The starting design is an 85-residue minibinder that rests its third and fourth helices against Hha, the hemolysin expression modulator of Enterobacterales.

Target sequence: MKTKTEWVLKLRRCSTTDTLQKVAERIKKRLSGKELGIFQLAADHRMAEITMQKLYDEVPFNVWKYIN

Starting binder sequence: SNVIDASELFSKVEGKSPKEIKKITLKELDKNSPSLSKNLKKKFARLFKDFVSVLAPDLTLEEIKEDFEEIAKDYGIKVEFKENN

Structure prediction before any mutation:
């Protein structure tokens, strides 16, 4: 089972929010339970990075208001 | 009408850089899907590049077959999985 950080590193290969959403939807269908929860956290993290055009170790709380 | 041989495409892009994956995919679309708009070809090639970059090193073509078919369907591309010979 991959960690959140391992998933984020793989998802950094996606360059746009559009392709991230499409790739993530396919991956989520393969996951369930704890793995799905971990992946969703990673996908949200990567969405924030693309939106803000910045890489984070941990997304600051105030960033989430810009994610939409 | 617009078709991609997924087995051949995955084989051609194995081990390639993301930039090369995009070029190879566009070349295959130009050859096999001439009726597809230039904008859609570009969008699909970008998606395929990201999809392969995230998934294929860890998963086999067989494990992601249906996912790839569904992604391609959104672009009007029929995906074929031809037998290995």
């Amino acid at each position: 089972m991959k960690t959140k950080t391992e998933w984020v590193l793989k998802l950094r290969r996606c360059s746009t929010t559009d392709t991230l959403q499409k790739v993530a939807e396919r991956i989520k269908k393969r996951l369930s339970g704890k793995e799905l929860g971990i992946f969703q956290l990673a996908a949200d993290h990567r969405m924030a990075e693309i939106t803000m055009q910045k890489l984070y170790d941990e997304v600051p709380f105030n960033v989430w208001k810009y994610i939409n | 009408s617009n078709v991609i041989d997924a087995s051949e495409l995955f084989s051609k892009v194995e081990g390639k850089s993301p930039k090369e994956i995009k070029k190879i995919t566009l070349k295959e679309l130009d050859k096999n899907s001439p009726s597809l708009s230039k904008n859609l070809k570009k969008k699909f090639a970008r998606l395929f590049k990201d999809f392969v970059s995230v998934l294929a090193p860890d998963l086999t073509l067989e494990e992601i077959k249906e996912d790839f078919e569904e992604i391609a369907k959104d672009y009007g591309i029929k995906v074929e999985f031809k037998e290995n010979n």

On binder helix 3, Arg46, Leu47 and Asp50 gather around target Thr19, while Val54 and Leu55 meet target Val23 and Ile27. Binder Ser53 touches target Arg13, and Asp58 pairs with target Lys2 and Lys10. On helix 4, Glu63, Asp67, Glu70 and Ile71 face target Arg26 and Arg30. Every structure and binding effect described here is computed, not measured. All substitutions are in the binder.

## Variant 1

What do V3I, S53M and I71L do to the starting design?

Their predicted effect is positive, and all three carry forward. Met53 still lies against target Arg13, though the backbone hydrogen bond made by Ser53 is lost, and binder Lys49 now bonds to that arginine's backbone. Leu71 reaches target Lys22 as well as Arg26. Position 3, on the first strand, makes no lasting contact either way. Broader packing may explain the gain, but no single substitution can be credited.

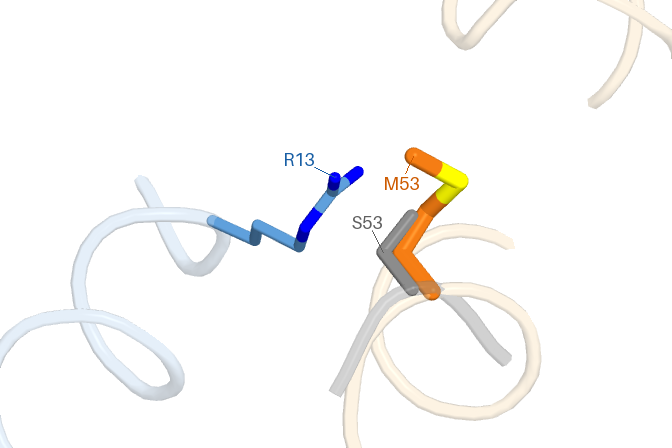
S53M beside target Arg13, with the old side chain in gray, the new one in orange and the target in blue. These views use one predicted model apiece and draw its polar contacts as dashes; the text follows the consensus of the predictions, so the two can differ.

## Variant 2

How does the design respond to three aromatics, D50W, E66Y and E70W?

The predicted effect is strongly negative, and no reliable binding pose emerges. In the best design so far, Asp50 fits against target Cys14 and hydrogen-bonds to Thr19, Glu66 pairs with target Arg30, and Glu70 touches target Arg26. Trading three acids for bulky rings plausibly spoils both shape and charge on this basic surface.

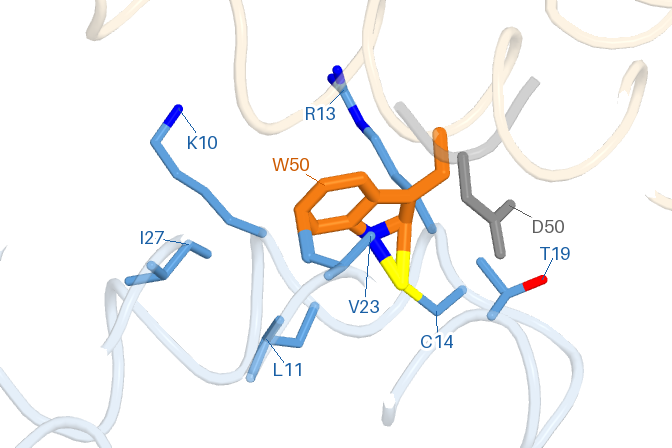
D50W among target residues including Arg13, Cys14 and Thr19.

## Variant 3

What follows from M53E with E63Q?

The pair has a positive predicted effect and joins the best design so far. On helix 3, Glu53 forms a salt bridge with target Arg13, where methionine only made contact. On helix 4, Gln63 stays against target Arg30 but gives up a salt bridge. The new ion pair may be worth more than the old, although the two substitutions are not tested apart.

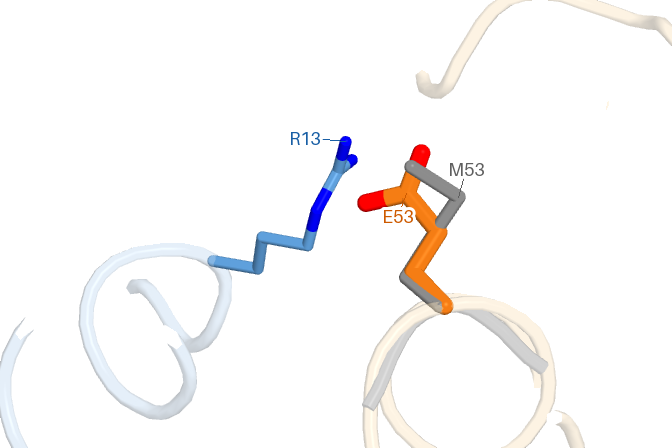
M53E next to target Arg13.

## Variant 4

What happens with K43T and E70Y?

The predicted effect is about neutral, so neither is adopted. Position 43, on helix 3, has no persistent target contact before or after. Tyr70 keeps the contact with target Arg26 and adds a hydrogen bond to target Glu25, which perhaps only offsets the loss of an acid near the arginine.

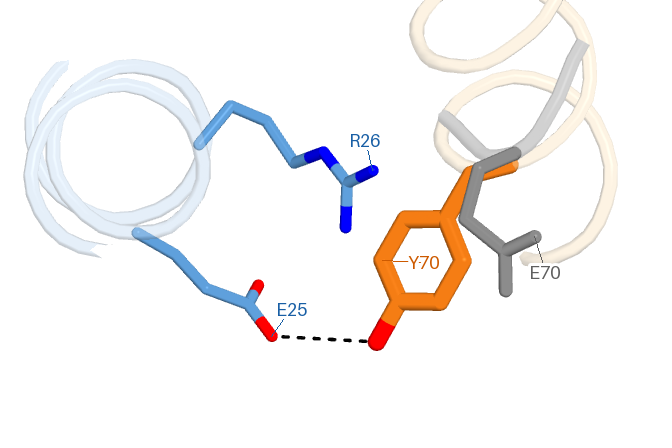
E70Y with target Glu25 and Arg26.

## Variant 5

How do D50F, V54Q and D67Q fare together?

They have a large negative predicted effect, leaving the binder without a dependable placement. Phenylalanine cannot supply Asp50's hydrogen bond to target Thr19. Glutamine brings a polar group to where Val54 nestles among target Lys10, Arg13, Cys14 and Val23, and Gln67 lacks the charge for Asp67's salt bridges to target Arg26 and Arg30. Any of these could be responsible.

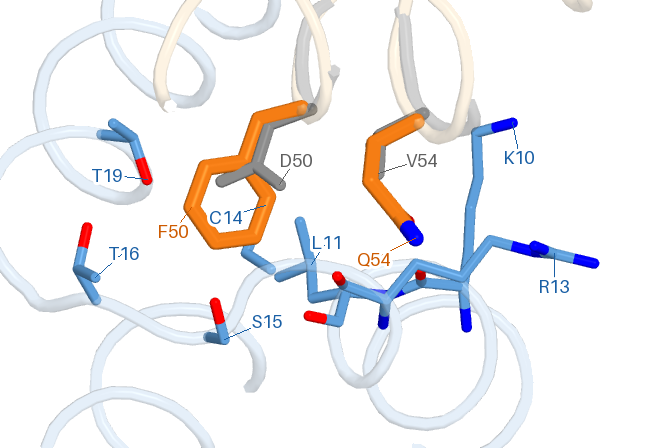
V54Q and D50F laid onto the earlier design's pose, near target Lys10, Arg13, Cys14 and Thr19.

## Variant 6

What comes of K49A, E53L and L55F, all on helix 3?

Here the predicted effect is sharply negative. Ala49 loses the hydrogen bond to the backbone of target Arg13, and Leu53 exchanges the salt bridge to that residue for a backbone hydrogen bond. Phe55 leaves target Arg26 and spreads over Lys10, Leu11, Cys14, Val23 and Ile27, while binder Leu47 parts from target Thr19. The ring's extra contacts apparently either disturb the fit or fail to repay the polar losses.

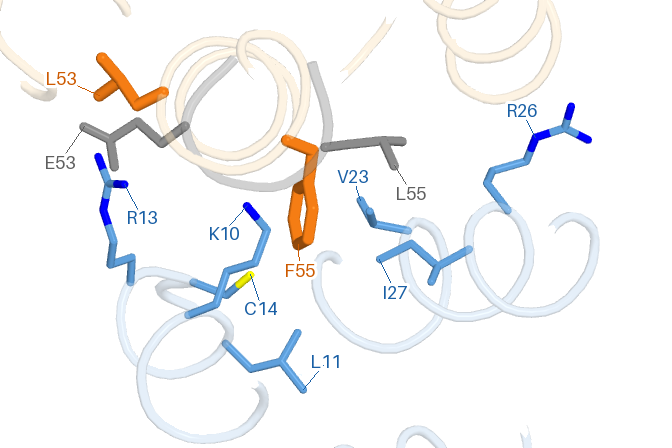
L55F and E53L with target residues including Leu11, Arg13, Val23 and Ile27.

## Variant 7

What is the result of K49W, D50N and V54M?

It is a strongly negative predicted effect, with no trustworthy model of the complex. The substitutions remove the lysine that bonds to target Arg13's backbone, neutralize the acid beside target Thr19, and lengthen the side chain facing target Cys14 and Val23. Crowding along helix 3 is a possible cause, as is the lost charge.

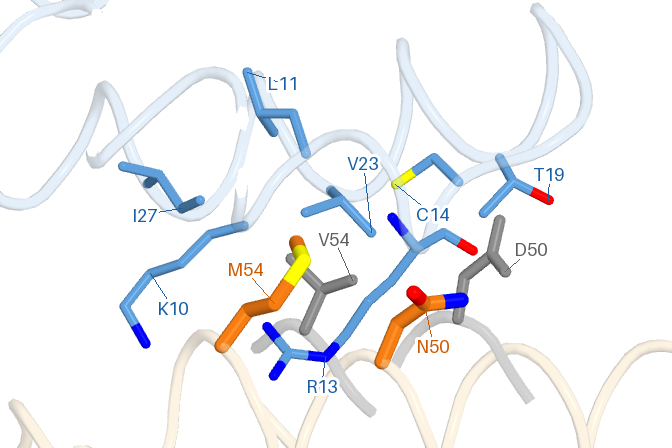
V54M and D50N near target Arg13, Cys14, Thr19 and Val23.

## Variant 8

Where do K49A, Q63E and L71I take the design?

In prediction, their effect is large and negative. Glu63 regains its salt bridge with target Arg30, and binder Leu55 picks up target Val23. However, Ala49 drops the bond to target Arg13's backbone, and Ile71 no longer reaches target Lys22. This suggests that Lys49 or Leu71 matters, though such modest contact changes hardly explain the size of the decline.

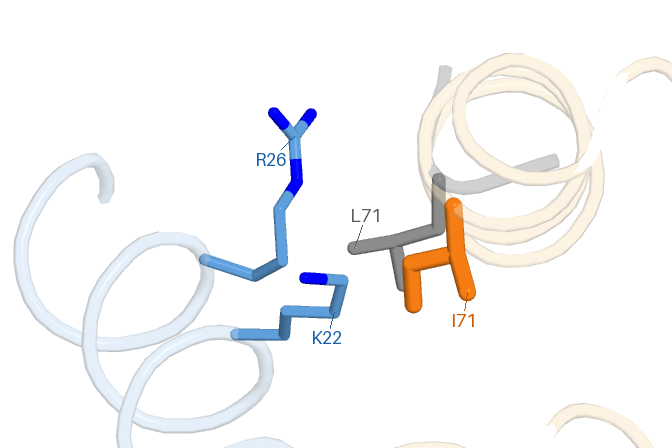
L71I beside target Lys22 and Arg26.

## Variant 9

What does L55V do alone?

Its predicted effect is essentially neutral, and Leu55 stays. The shorter valine keeps target Ile27 and touches Val23 in place of Arg26. Binder Asp58 gains a salt bridge with target Lys2, while Val54 lets go of target Lys10 and Leu71 of target Lys22. This hydrophobic patch seems to accept either aliphatic side chain.

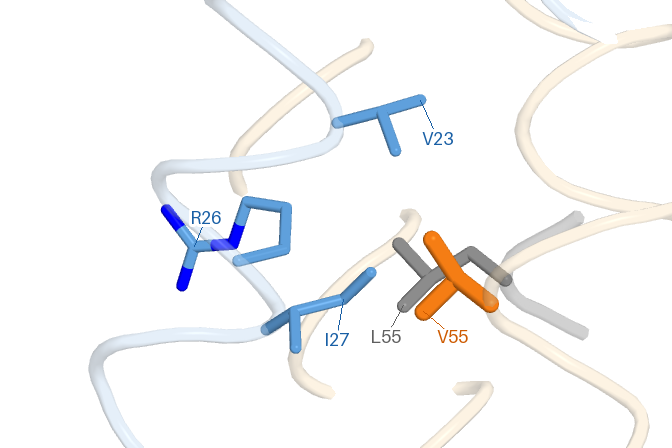
L55V against target Val23, Arg26 and Ile27.

## Variant 10

And if L55V comes with N2F and E53M?

Then the predicted effect is negative. Val55 again meets target Val23 and Ile27, and binder position 2 forms no stable contact as either residue. Met53 touches target Arg13 without the salt bridge. Since L55V alone changes little, losing the charge at 53 is the likeliest cause, in keeping with variant 3.

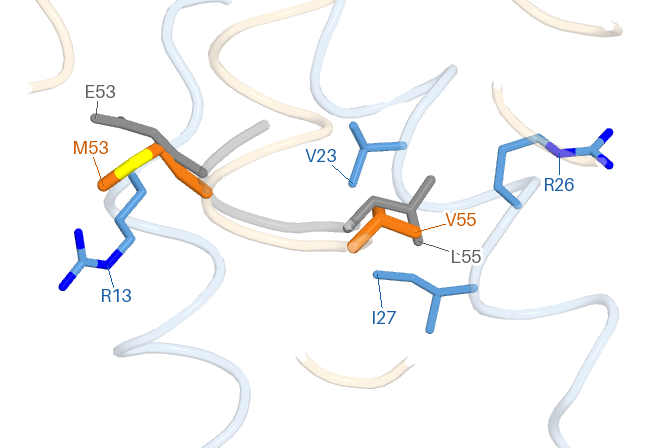
L55V and E53M with target Arg13, Val23, Arg26 and Ile27.

## Variant 11

How do two alanines, V54A and Q63A, affect the design?

A strongly negative effect is predicted, and the binder's position becomes uncertain. Alanine offers less surface than Val54 to target Lys10, Arg13, Cys14 and Val23, and less than Gln63 to target Arg30. An underfilled site at 54 is a reasonable suspect, but its share cannot be separated.

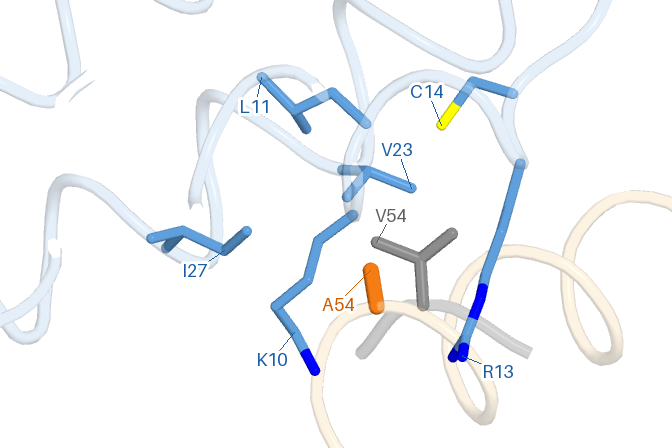
V54A amid target residues including Lys10, Arg13, Cys14 and Val23.

## Variant 12

What about L59F, E70L and L71F?

The predicted effect is heavily negative, with no convincing pose. In the best design so far, Leu59 leans from a loop onto target Arg30, Glu70 lies along target Arg26, and Leu71 spans target Lys22 and Arg26. Rigid rings may fit these long side chains less well than leucines do, and E70L also removes a complementary charge.

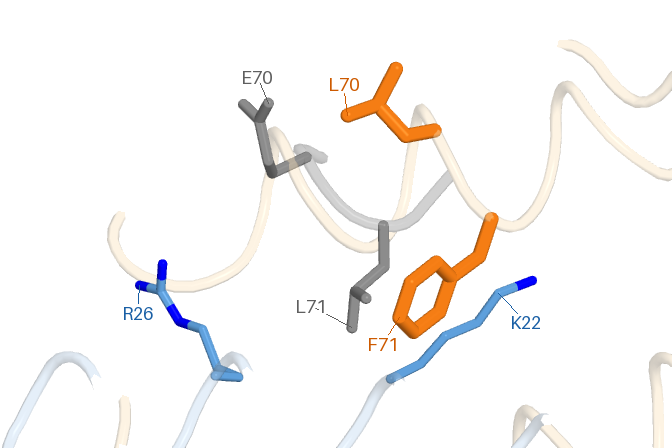
L71F and E70L beside target Lys22 and Arg26.

## Variant 13

What does lengthening an acid, D58E, do?

The effect is predicted to be about neutral, so Asp58 remains. Glu58, at the end of helix 3, forms salt bridges with both target Lys2 and Lys10, where aspartate pairs only with Lys10. Meanwhile binder Val54 loses its packing and backbone hydrogen bond with target Lys10. The gain and loss may cancel.

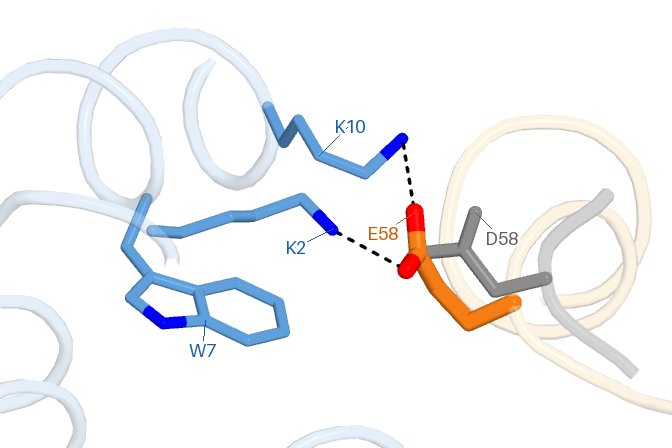
D58E with target Lys2, Trp7 and Lys10.

## Variant 14

How do L47A, L55Q and Q63D turn out?

Their predicted effect is strongly negative, and no clear binding arrangement is found. Alanine shortens the side chain resting on target Thr19 and Lys22, glutamine puts an amide where Leu55 meets target Ile27, and aspartate changes both reach and charge near target Arg30. Lost hydrophobic contact along helix 3 is a plausible reading.

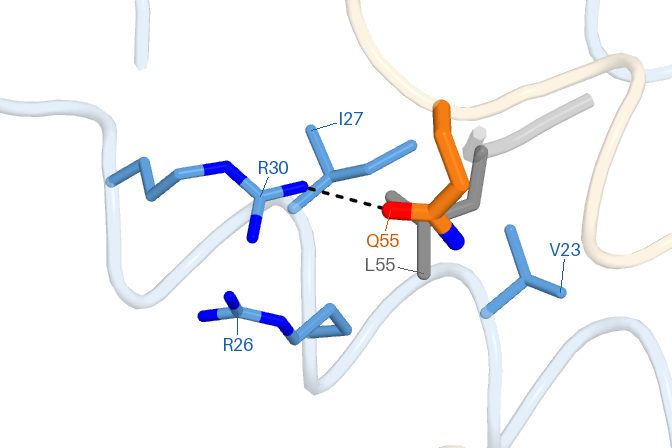
L55Q near target Val23, Arg26, Ile27 and Arg30.

## Variant 15

What happens when L47D accompanies L55V?

The combination has a large negative predicted effect. Asp47 gains a salt bridge with target Lys22, but loses leucine's packing and sits near the like charge of target Asp18. Val55 touches only target Val23, and binder Asp50 no longer rests against target Thr19. Because L55V alone is tolerated, L47D is implicated, probably through repulsion and poorer packing.

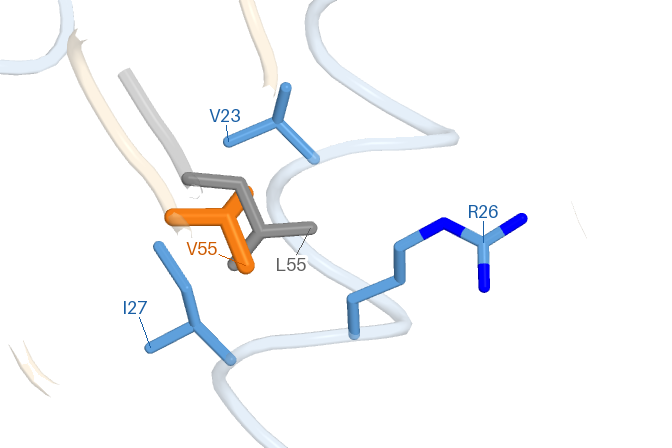
L55V with target Val23, Arg26 and Ile27.

## Variant 16

What do the charge changes L55E and E70R bring?

They bring a steeply negative predicted effect and no reliable pose. Glu55 would place a charge beside the target's nonpolar Ile27, where shedding water is costly. Arg70 would set a positive charge against target Arg26, where an acid used to lie. Either mismatch could account for the result.

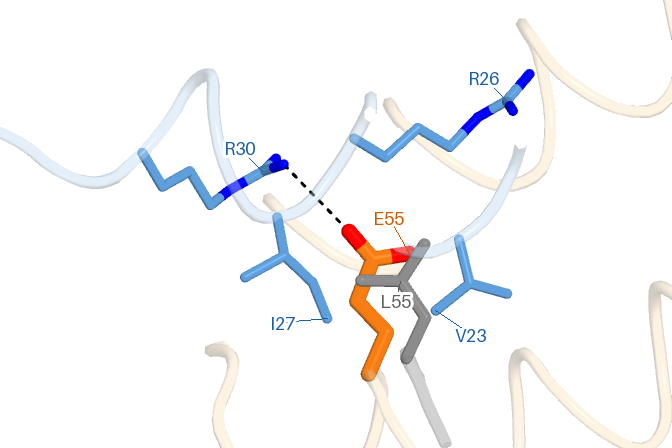
L55E facing target Val23, Arg26, Ile27 and Arg30.

## Variant 17

What if one neighbor shrinks and the other grows, as in V54A with L55F?

The predicted effect is strongly negative, and the binder cannot be placed with confidence. Val54 and Leu55 together cover target Cys14, Val23 and Ile27, and bulk at one position apparently cannot replace bulk at the other. Each substitution also appears in an earlier unfavorable variant, though neither is tried alone.

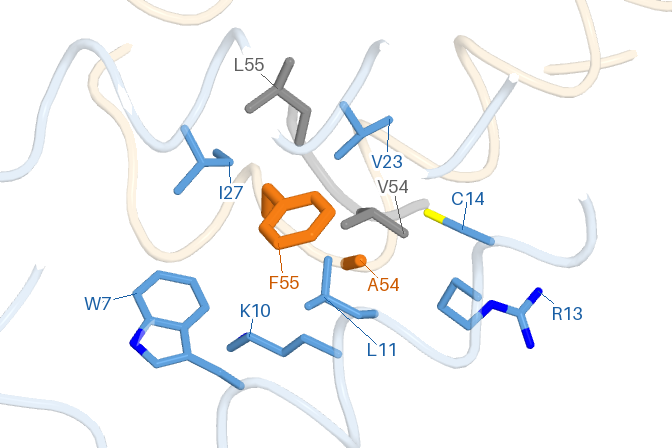
V54A and L55F among target residues including Lys10, Cys14, Val23 and Ile27.

## Variant 18

How does Y75I, on helix 4, compare?

Its predicted effect is negative. Isoleucine still touches target Lys22, and binder Leu55 gains contact with target Val23, but binder Glu66 loses its salt bridge to target Arg30. Tyrosine's flat ring may suit the lysine better, or help seat helix 4. The contacts do not settle which.

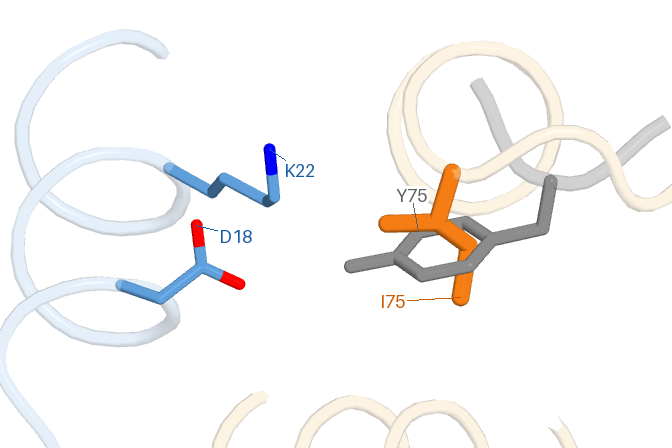
Y75I beside target Asp18 and Lys22.

## Variant 19

What does the charge reversal R46E do?

The predicted effect is positive, and the substitution is kept. Arg46, on helix 3, only grazes target Thr16 and Thr19. Glu46 settles against both and hydrogen-bonds to target Ser15. A carboxylate probably suits this spot because it accepts hydrogen bonds near the start of a target helix, where negative charge is generally favored.

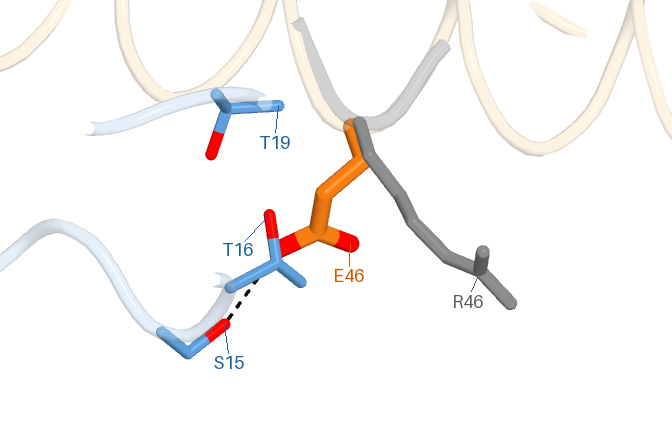
R46E with target Ser15, Thr16 and Thr19.

## The resulting design

Variant 19 is the best overall, with predicted binding far better than that of the starting design. It carries V3I, R46E, S53E, E63Q and I71L.

Final binder sequence: SNIIDASELFSKVEGKSPKEIKKITLKELDKNSPSLSKNLKKKFAELFKDFVEVLAPDLTLEQIKEDFEELAKDYGIKVEFKENN

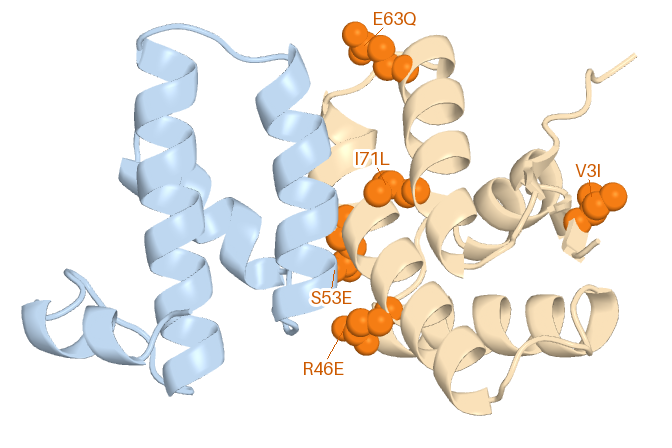
The whole final complex, with the target in pale blue, the binder in pale orange and the side chains that differ from the start as orange spheres.

Against Hha, the predictions favor an aliphatic center surrounded by acids. On binder helix 3, that center is Leu47 against target Thr19 and Lys22, Val54 against target Lys10, Arg13 and Val23, and leucine or valine at 55 against target Ile27. Around it, Glu46 and Asp50 hydrogen-bond to target Ser15 and Thr19, Lys49 and Glu53 hold target Arg13, and either acid at 58 pairs with target Lys10.

On helix 4, the favored design meets target Lys22, Arg26 and Arg30 with salt bridges from binder Glu66, Asp67 and Asp74. Binder Gln63, Glu70, Leu71 and Tyr75 add packing, as does Leu59 from the loop. Tyrosine is preferred to isoleucine at 75 and appears tolerable at 70.

The predictions disfavor an acid at 47 and variants that replace Asp50 or Val54, remove Lys49, or put a polar or aromatic side chain at 55, although this evidence comes from combined substitutions. They give little reward to a new contact that costs an established one.